Designing a minibinder for a DUF4279 protein

The site on this DUF4279 domain-containing protein from Bacillaceae poses a mixed chemical problem. A binder must satisfy the backbone of a strand edge while accommodating acidic and hydrophobic side chains that lie side by side.

Target: MIIFFMNQFKSILELNNIEERNMDHTSVMTYFEIKGDNFPIEYVTKLLEINPTNSYIKGEEIITTRKRKIIPIKRRYRTYTSWKLSTNYIETLDANKQAKEIIGSLLSKVNELIAIKRIYECEFVLMQVPIIENGCCSGIWYDQDVINFCSKIEASIEIDLFANPYESDWDLDD

Starting design: MRIRIAIEFADGRITIRVLREGRVFAVRAPLGDDLDDVFERAARKIRDGEPDDDDFDERRFDHPPL

Folding the sequences together gives this model.
Amino acid sequence: MIIFFMNQFKSILELNNIEERNMDHTSVMTYFEIKGDNFPIEYVTKLLEINPTNSYIKGEEIITTRKRKIIPIKRRYRTYTSWKLSTNYIETLDANKQAKEIIGSLLSKVNELIAIKRIYECEFVLMQVPIIENGCCSGIWYDQDVINFCSKIEASIEIDLFANPYESDWDLDD
Amino acid sequence: MRIRIAIEFADGRITIRVLREGRVFAVRAPLGDDLDDVFERAARKIRDGEPDDDDFDERRFDHPPL
């Protein structure tokens, strides 16, 4: 069990971690990603028997949904092919539970995942994106099941951690 | 504030890379080592240590800003 970054994170941020009540604003988004140059998304979906929540192919244009018409939009393109199984942002202090939920359907698919990686030279990522509000966090840790699974298929575990007082309407661009 | 962390499992080793405020920190160990000790070393290095002359692959960190 690994709870290493929250203690250092609190110290680095100089935040008071007085968390004894229901803190509803800190959120986490988690996904498992298969990333590569040119793997067949439909074949991967069939082999795993899991529909991705999002996928795209290298070279596809990134479509912006922003409605502000005066701002010029620069054309952007995907630099890799991606197959993702993702949550939404969910208000939680338990990142490990969310990681286990994402990998739950994949635990029986280790041989298929290893074969995909070998054939297509793909990379695997378990990504977590925590958005910490008001210093309210319970720590980020992974139990042995998560570590063993990721080690077995050589998936990186990656964290893109944001910490702020979140006070504005945020307009997400893609 | 943003902190990016990558934990990689390859070639019988674990590698932890951290990108914080433009500085990269790296810790490496054999997979047989006590992982709690490995992650604690990484945390101390981020807090107190000198940055490493390592690269950090930012390609997967394409999430929107807050």

The 66-residue binder pairs its first strand with the target strand running from I157 to A163. Its second strand and helix lie by the target's N-terminal region, and its C-terminal tail crosses the target's sheet. All structures are computed, and whether a change helps, hurts or preserves binding is likewise calculated, not measured. Each variant makes two mutations in the current lead, initially the starting design, so neither mutation can be judged alone.

Variant 1. The binder takes R to M at position 4 and E to A at position 40. Its strand residue R4 rests against target D160, and helix residue E40 grazes target F4. Under these mutations, predicted affinity goes up. M4 only brushes target I159 and D160, and A40 target Q8, but binder L35, F39 and A42 gain contacts with target I3, F5 and F9, respectively. The helix may settle better against this hydrophobic patch. This variant becomes the current lead.

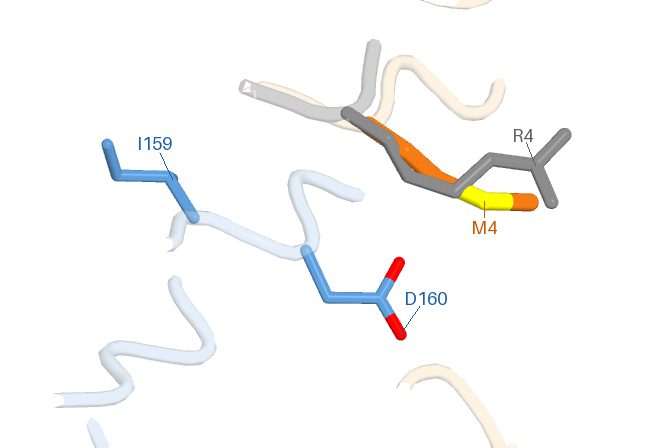
R to M at position 4 beside target I159 and D160, with the old side chain gray, the new one orange and target residues blue. Throughout, dashed lines are the polar contacts of just the one model drawn; some don't hold up in repeat predictions, and the text doesn't count them.

Variant 2. The mutations are I to M at position 7 and R to M at position 59. Binder I7 packs against target I157 and shares a backbone hydrogen bond with it, while tail residue R59 sits near the like-charged target K35. The pair likely leaves complex formation unaffected. M7 keeps both interactions, and M59 meets target Y80. Any relief of repulsion may be offset by binder D57 losing its salt bridge to K35. The lead stays.

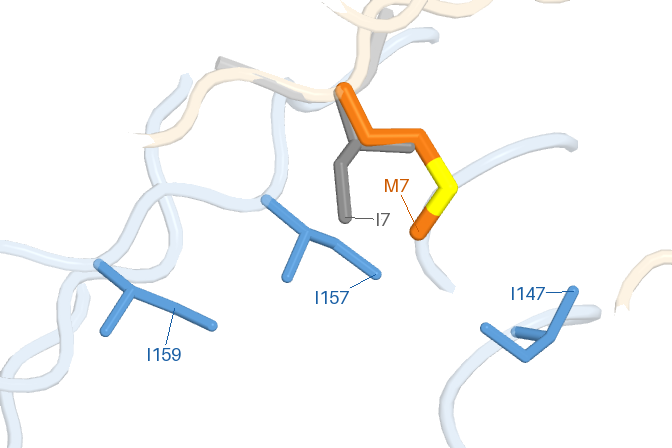
I to M at position 7, with target I147, I157 and I159.

Variant 3. Here the binder has R to L at position 2 and D to E at position 33. R2 forms a salt bridge with target D160 and lies against F162; loop residue D33 skims target M1. With these changes, affinity will probably decrease sharply. E33 finds no stable partner. L2 turns toward target L13, L15 and L161, and binder M1 loses its backbone bond to target A163. Losing the charge pair plausibly upsets the start of the strand, and the variant is dropped.

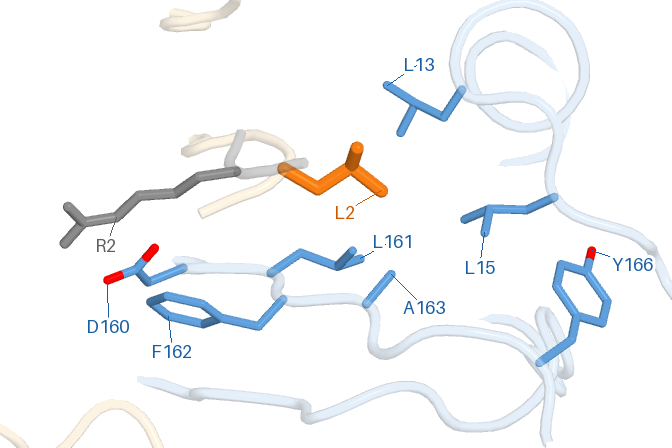
R to L at position 2, with target residues including L13, L15, D160 and F162.

Variant 4. V to Y at position 18 accompanies L to A at position 35. Binder V18, on the second strand, grazes target F9, and L35, on the helix, contacts target M1 and I3. The model says the pair weakens the interface. Y18 makes no lasting contact, A35 reaches only M1, and binder A42 and A43 leave target F9. Looser helix packing may be the cause. The lead is unchanged.

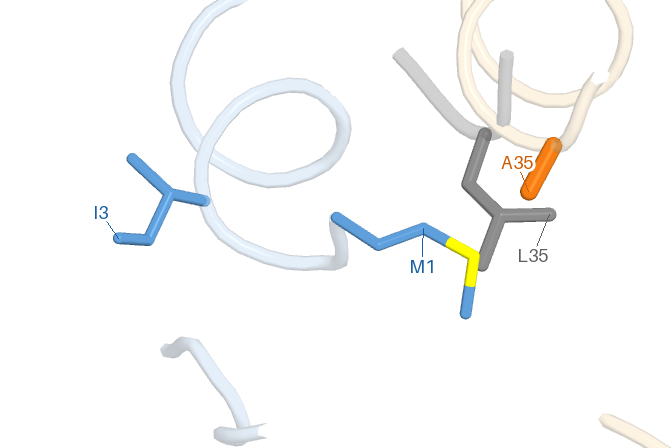
L to A at position 35, with target M1 and I3.

Variant 5. The binder takes F to R at position 39 and L to F at position 66. F39 covers target I3, F5, Q8 and F9, and the terminal L66 touches target Y89 and I131. If both mutations are made, binding is likely to be poorer. The pose shifts, with R39 lying on target I3 and F4 and hydrogen bonding to the I3 backbone. F66 holds no steady contact, perhaps because a rigid ring fits badly there. Neither mutation is kept.

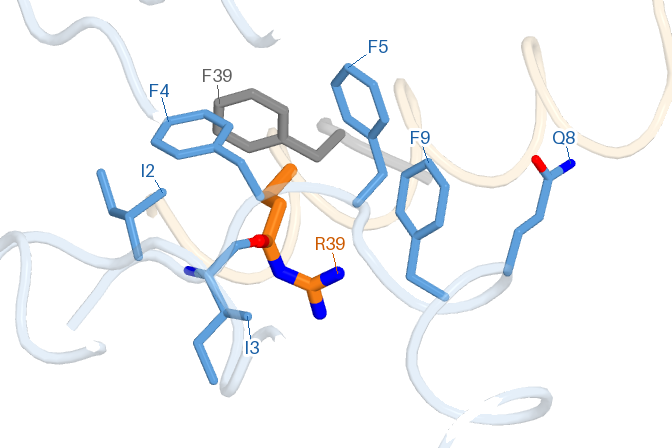
F to R at position 39, with target residues including I3, F5, Q8 and F9.

Variant 6. The mutations are M to V at position 1 and R to I at position 2. Binder M1 touches target L13 and bonds to the A163 backbone, while R2 engages target D160 and F162. Under this pair, computed affinity goes down steeply. The binder shifts, placing V1 on target D160 and F162 and I2 on A163, with a backbone bond to L161. As in variant 3, the strand end rearranges without its salt bridge, suggesting that arginine helps hold it in register. The lead stays.

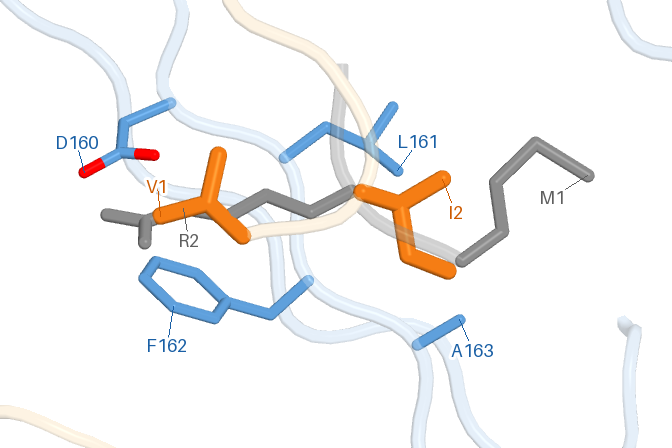
M to V at position 1 and R to I at position 2 near target D160 to A163, with the old binder laid onto the new pose.

Variant 7. A to T at position 43 comes with P to L at position 65. Binder A43, in the helix, touches target F9, and tail residue P65 has no regular partner. The changes likely leave complex formation much as it is. T43 meets target F5 and L65 meets F162, while the binder loses contacts with target L13 and I3. Gains and losses may cancel, and the lead is retained.

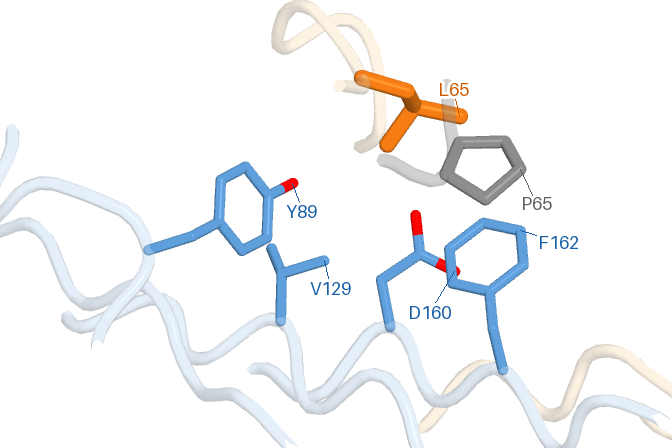
P to L at position 65 near target V129, D160 and F162, with the old binder laid onto the new pose.

Variant 8. The binder has M to H at position 4 and F to N at position 61. M4 brushes target I159 and D160, and tail residue F61 lies across target M127, E158 and D160. In the event of these mutations, affinity will probably decrease. H4 hydrogen bonds to target E158 and rests on D160; N61 bonds to K35 but retains only M127 of the ring's partners. Exposed hydrogen bonds compete with water and may not repay the lost aromatic packing. The variant is set aside.

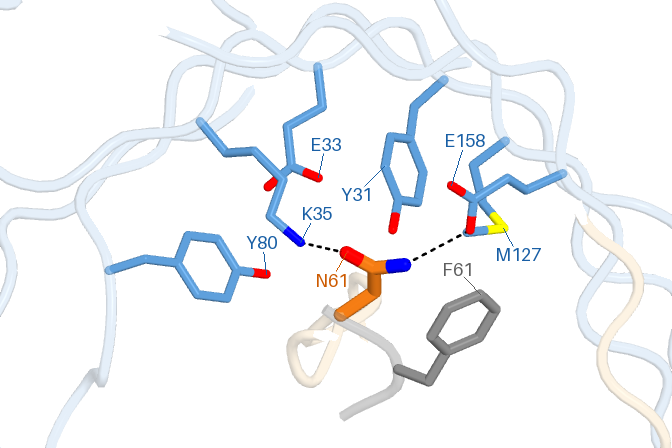
F to N at position 61 near target K35, M127 and E158, with the old binder laid onto the new pose.

Variant 9. The mutations are F to K at position 9 and R to E at position 20. Binder F9, on the first strand, nestles against target I147, C150, S151 and I157, and R20, on the second, skims target I12. The model says the pair greatly weakens the interface. E20 has no steady partner, and K9 keeps only S151, to which it hydrogen bonds. A charged chain is probably a poor substitute for a ring in this largely nonpolar pocket. The lead stays.

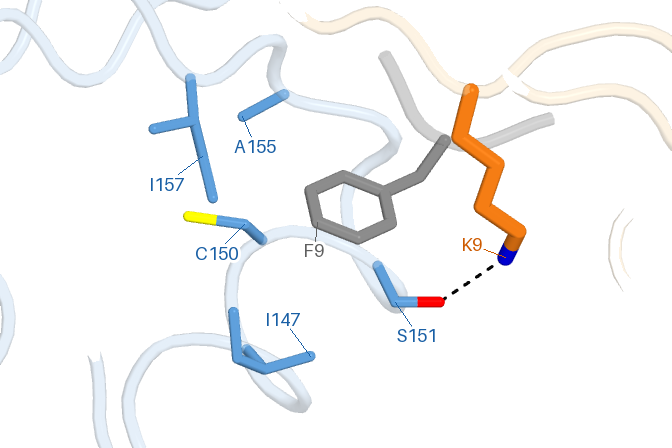
F to K at position 9, with target I147, C150, S151, A155 and I157.

Variant 10. R to E at position 47 joins L to Q at position 66. Binder R47, in the helix, rests on target I12, and L66 on target Y89 and I131. If these mutations are made, binding is likely to be better. E47 lightly touches target N7 and Q8, and Q66 keeps both of leucine's partners. Binder R2 adds target Y166 and P64 adds W170, though contacts with target L13 and I3 disappear. Flexible, polar glutamine may suit the chain end, but the contacts give no clear explanation. This variant becomes the current lead.

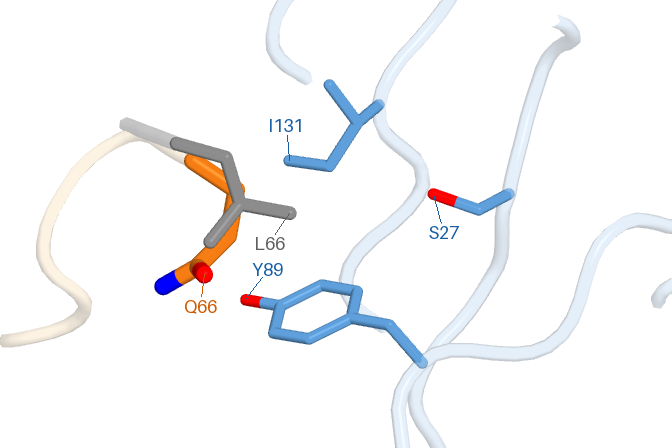
L to Q at position 66, with target S27, Y89 and I131.

Variant 11. The binder takes A to L at position 6 and I to V at position 16. A6, on the first strand, touches target E158, and I16, on the second, touches target F4. Under these mutations, modelled affinity goes up. L6 still lies on E158, while V16 loses its contact. No new partner explains the gain, although leucine may cover more of the glutamate's carbon chain and suits a strand better than alanine. Both mutations pass into the current lead.

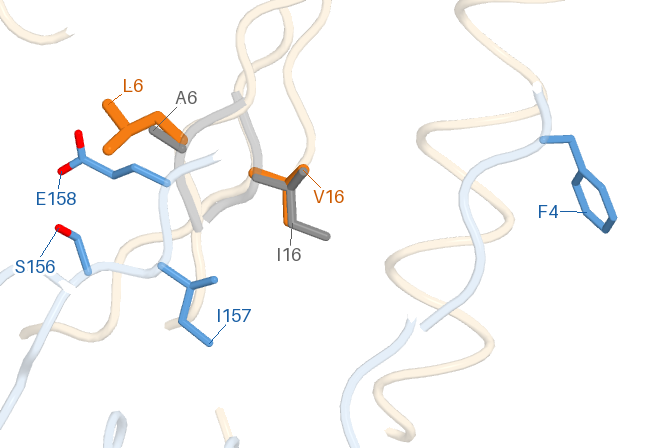
A to L at position 6 and I to V at position 16, with target F4, S156, I157 and E158.

Variant 12. The mutations are L to F at position 6 and R to D at position 60. Binder L6 rests on target E158, and tail residue R60 forms salt bridges with target E123 and E158, despite nearby K35. The pair likely disfavors complex formation strongly. F6 stays on E158, but the pose shifts and D60 hydrogen bonds to target R78, T79 and Y80. Charge reversal probably drives the tail from the two glutamates. The lead is unchanged.

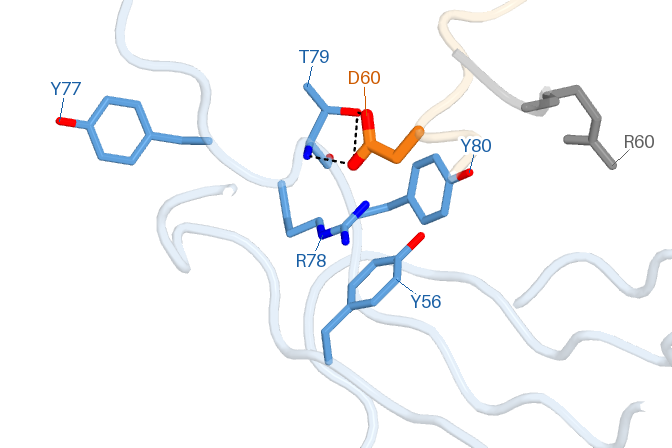
R to D at position 60 near target R78, T79 and Y80, with the old binder laid onto the new pose.

Variant 13. L to E at position 35 accompanies D to G at position 62. Binder L35 now contacts target I147, and tail residue D62 grazes target Y80 and D160. With these changes, affinity will probably decrease greatly. E35 lies against target M1 and I147, G62 makes a backbone bond to target E158, and binder R60 loses its salt bridge to E158. A charge in nonpolar surroundings, a slacker tail, or both could be responsible. Neither mutation is kept.

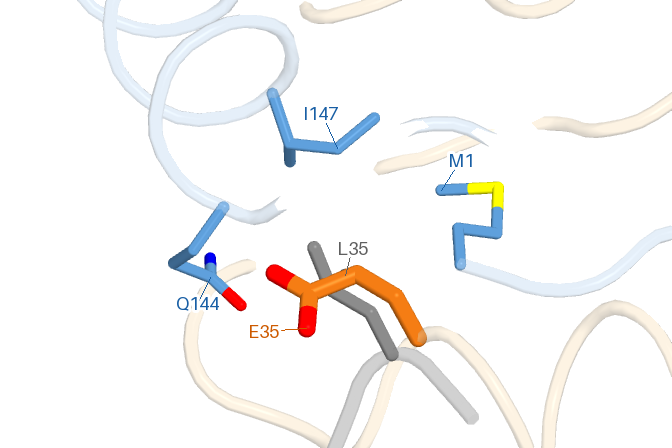
L to E at position 35, with target M1, Q144 and I147.

Variant 14. The binder has R to W at position 2 and F to W at position 9. R2 engages target D160, F162 and Y166, and F9 occupies the pocket of target I147, C150, S151 and I157. The model says the pair severely weakens the interface. It cannot place the binder reliably, so the new contacts are unknown. Tryptophan cannot form the salt bridge and may be too large for the pocket. The lead stays.

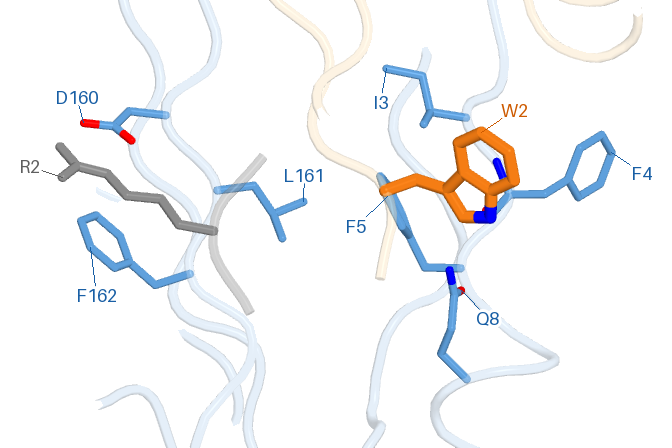
R to W at position 2 near target D160, L161 and F162, with the variant laid onto the earlier design's pose.

Variant 15. The mutations are I to W at position 7 and F to Q at position 9. Binder I7 pairs with target I157, and F9 fills the adjoining pocket. If both are made, binding is likely to be far poorer. Again, no trustworthy arrangement emerges. Position 7 tolerates methionine in variant 2, but tryptophan may crowd it, and glutamine lacks the nonpolar ring that the pocket appears to prefer. The variant is dropped.

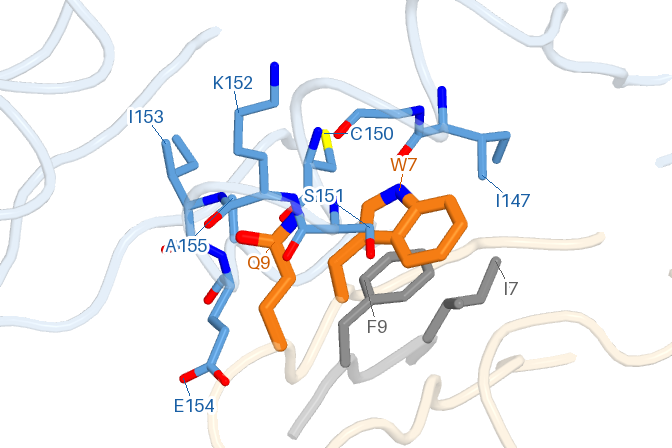
F to Q at position 9 and I to W at position 7 near target I147, C150 and S151, with the variant laid onto the earlier design's pose.

Variant 16. R to K at position 60 comes with F to D at position 61. Binder R60 bridges target E123 and E158, and F61 covers target M127, E158, I159 and D160. Under these mutations, predicted affinity goes down. In a shifted pose, K60 keeps only the E158 salt bridge, D61 moves to target I62 and R78, and binder Q66 leaves target Y89 and I131. Replacing the ring with an acid beside two target acids probably dislodges the tail. The lead is retained.

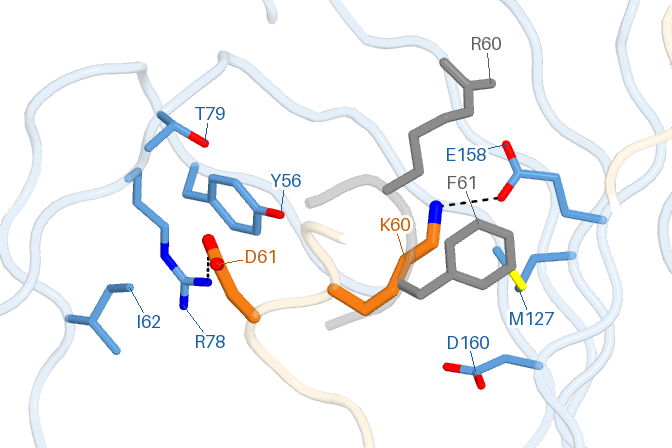
F to D at position 61 and R to K at position 60 near target R78, M127 and E158, with the old binder laid onto the new pose.

Variant 17. The binder takes L to I at position 35 and F to D at position 39, both in the helix. L35 touches target I147, while F39 has no steady partner in the current lead. The pair likely leaves complex formation unaffected. I35 loses its contact, and D39 lies against target I2 through F5. Contacts with the target's N-terminus vary widely among designs, suggesting that it is an adaptable surface. The lead stays.

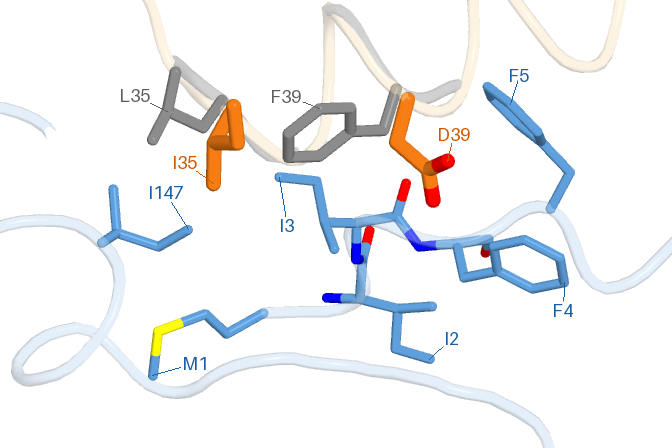
F to D at position 39 and L to I at position 35, with target M1 through F5 and I147.

Variant 18. The mutations are I to L at position 5 and H to F at position 63. Binder I5 packs against target I159 and bonds to its backbone. Tail residue H63 hydrogen bonds to target Y31 and D160 and also touches M127 and V129. In the event of these changes, affinity will probably decrease sharply. L5 keeps its interactions and adds target F5, but the pose shifts and F63 ends up at target I62 and R76. A ring unable to make histidine's hydrogen bonds is the likelier cause. Neither mutation is kept.

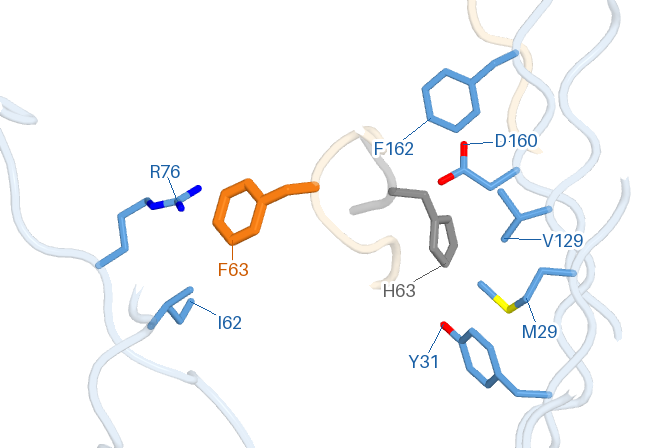
H to F at position 63, with target residues including Y31, I62, R76 and D160.

The best design overall is variant 11, which carries the mutations of variants 1, 10 and 11. Its predicted binding is far better than that of the starting design, and its interface is modelled with confidence.

Final design: MRIMILIEFADGRITVRVLREGRVFAVRAPLGDDLDDVFARAARKIEDGEPDDDDFDERRFDHPPQ

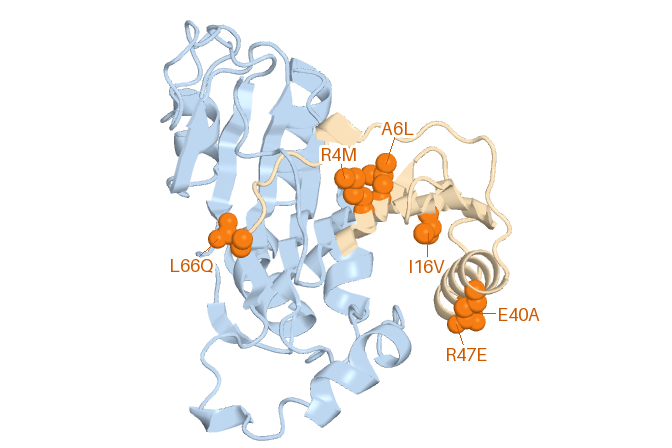
The whole final complex, with the target pale blue, the binder pale orange and side chains that differ from the start as orange spheres.

The predictions favor a binder strand whose positions 1, 3, 5 and 7 make backbone bonds to target A163, L161, I159 and I157. Along it, they favor arginine at 2 for target D160, medium-sized nonpolar side chains at 4 through 7, and phenylalanine at 9 for the pocket beside target I147 and C150. In the tail, they favor arginine at 60 for target E123 and E158, phenylalanine at 61 over M127, and histidine at 63 to bond with Y31 and D160. Glutamine suits the terminus. The helix appears more forgiving, though leucine or isoleucine is the safer choice at 35.

Because mutations come in pairs, the cautions are inferences. The predictions argue against hydrophobic replacements for binder R2 or H63, an acid at 60, small polar residues at 61, polar or oversized residues at 9, and tryptophan at 7. New contacts elsewhere do not appear to make up for losing these anchors.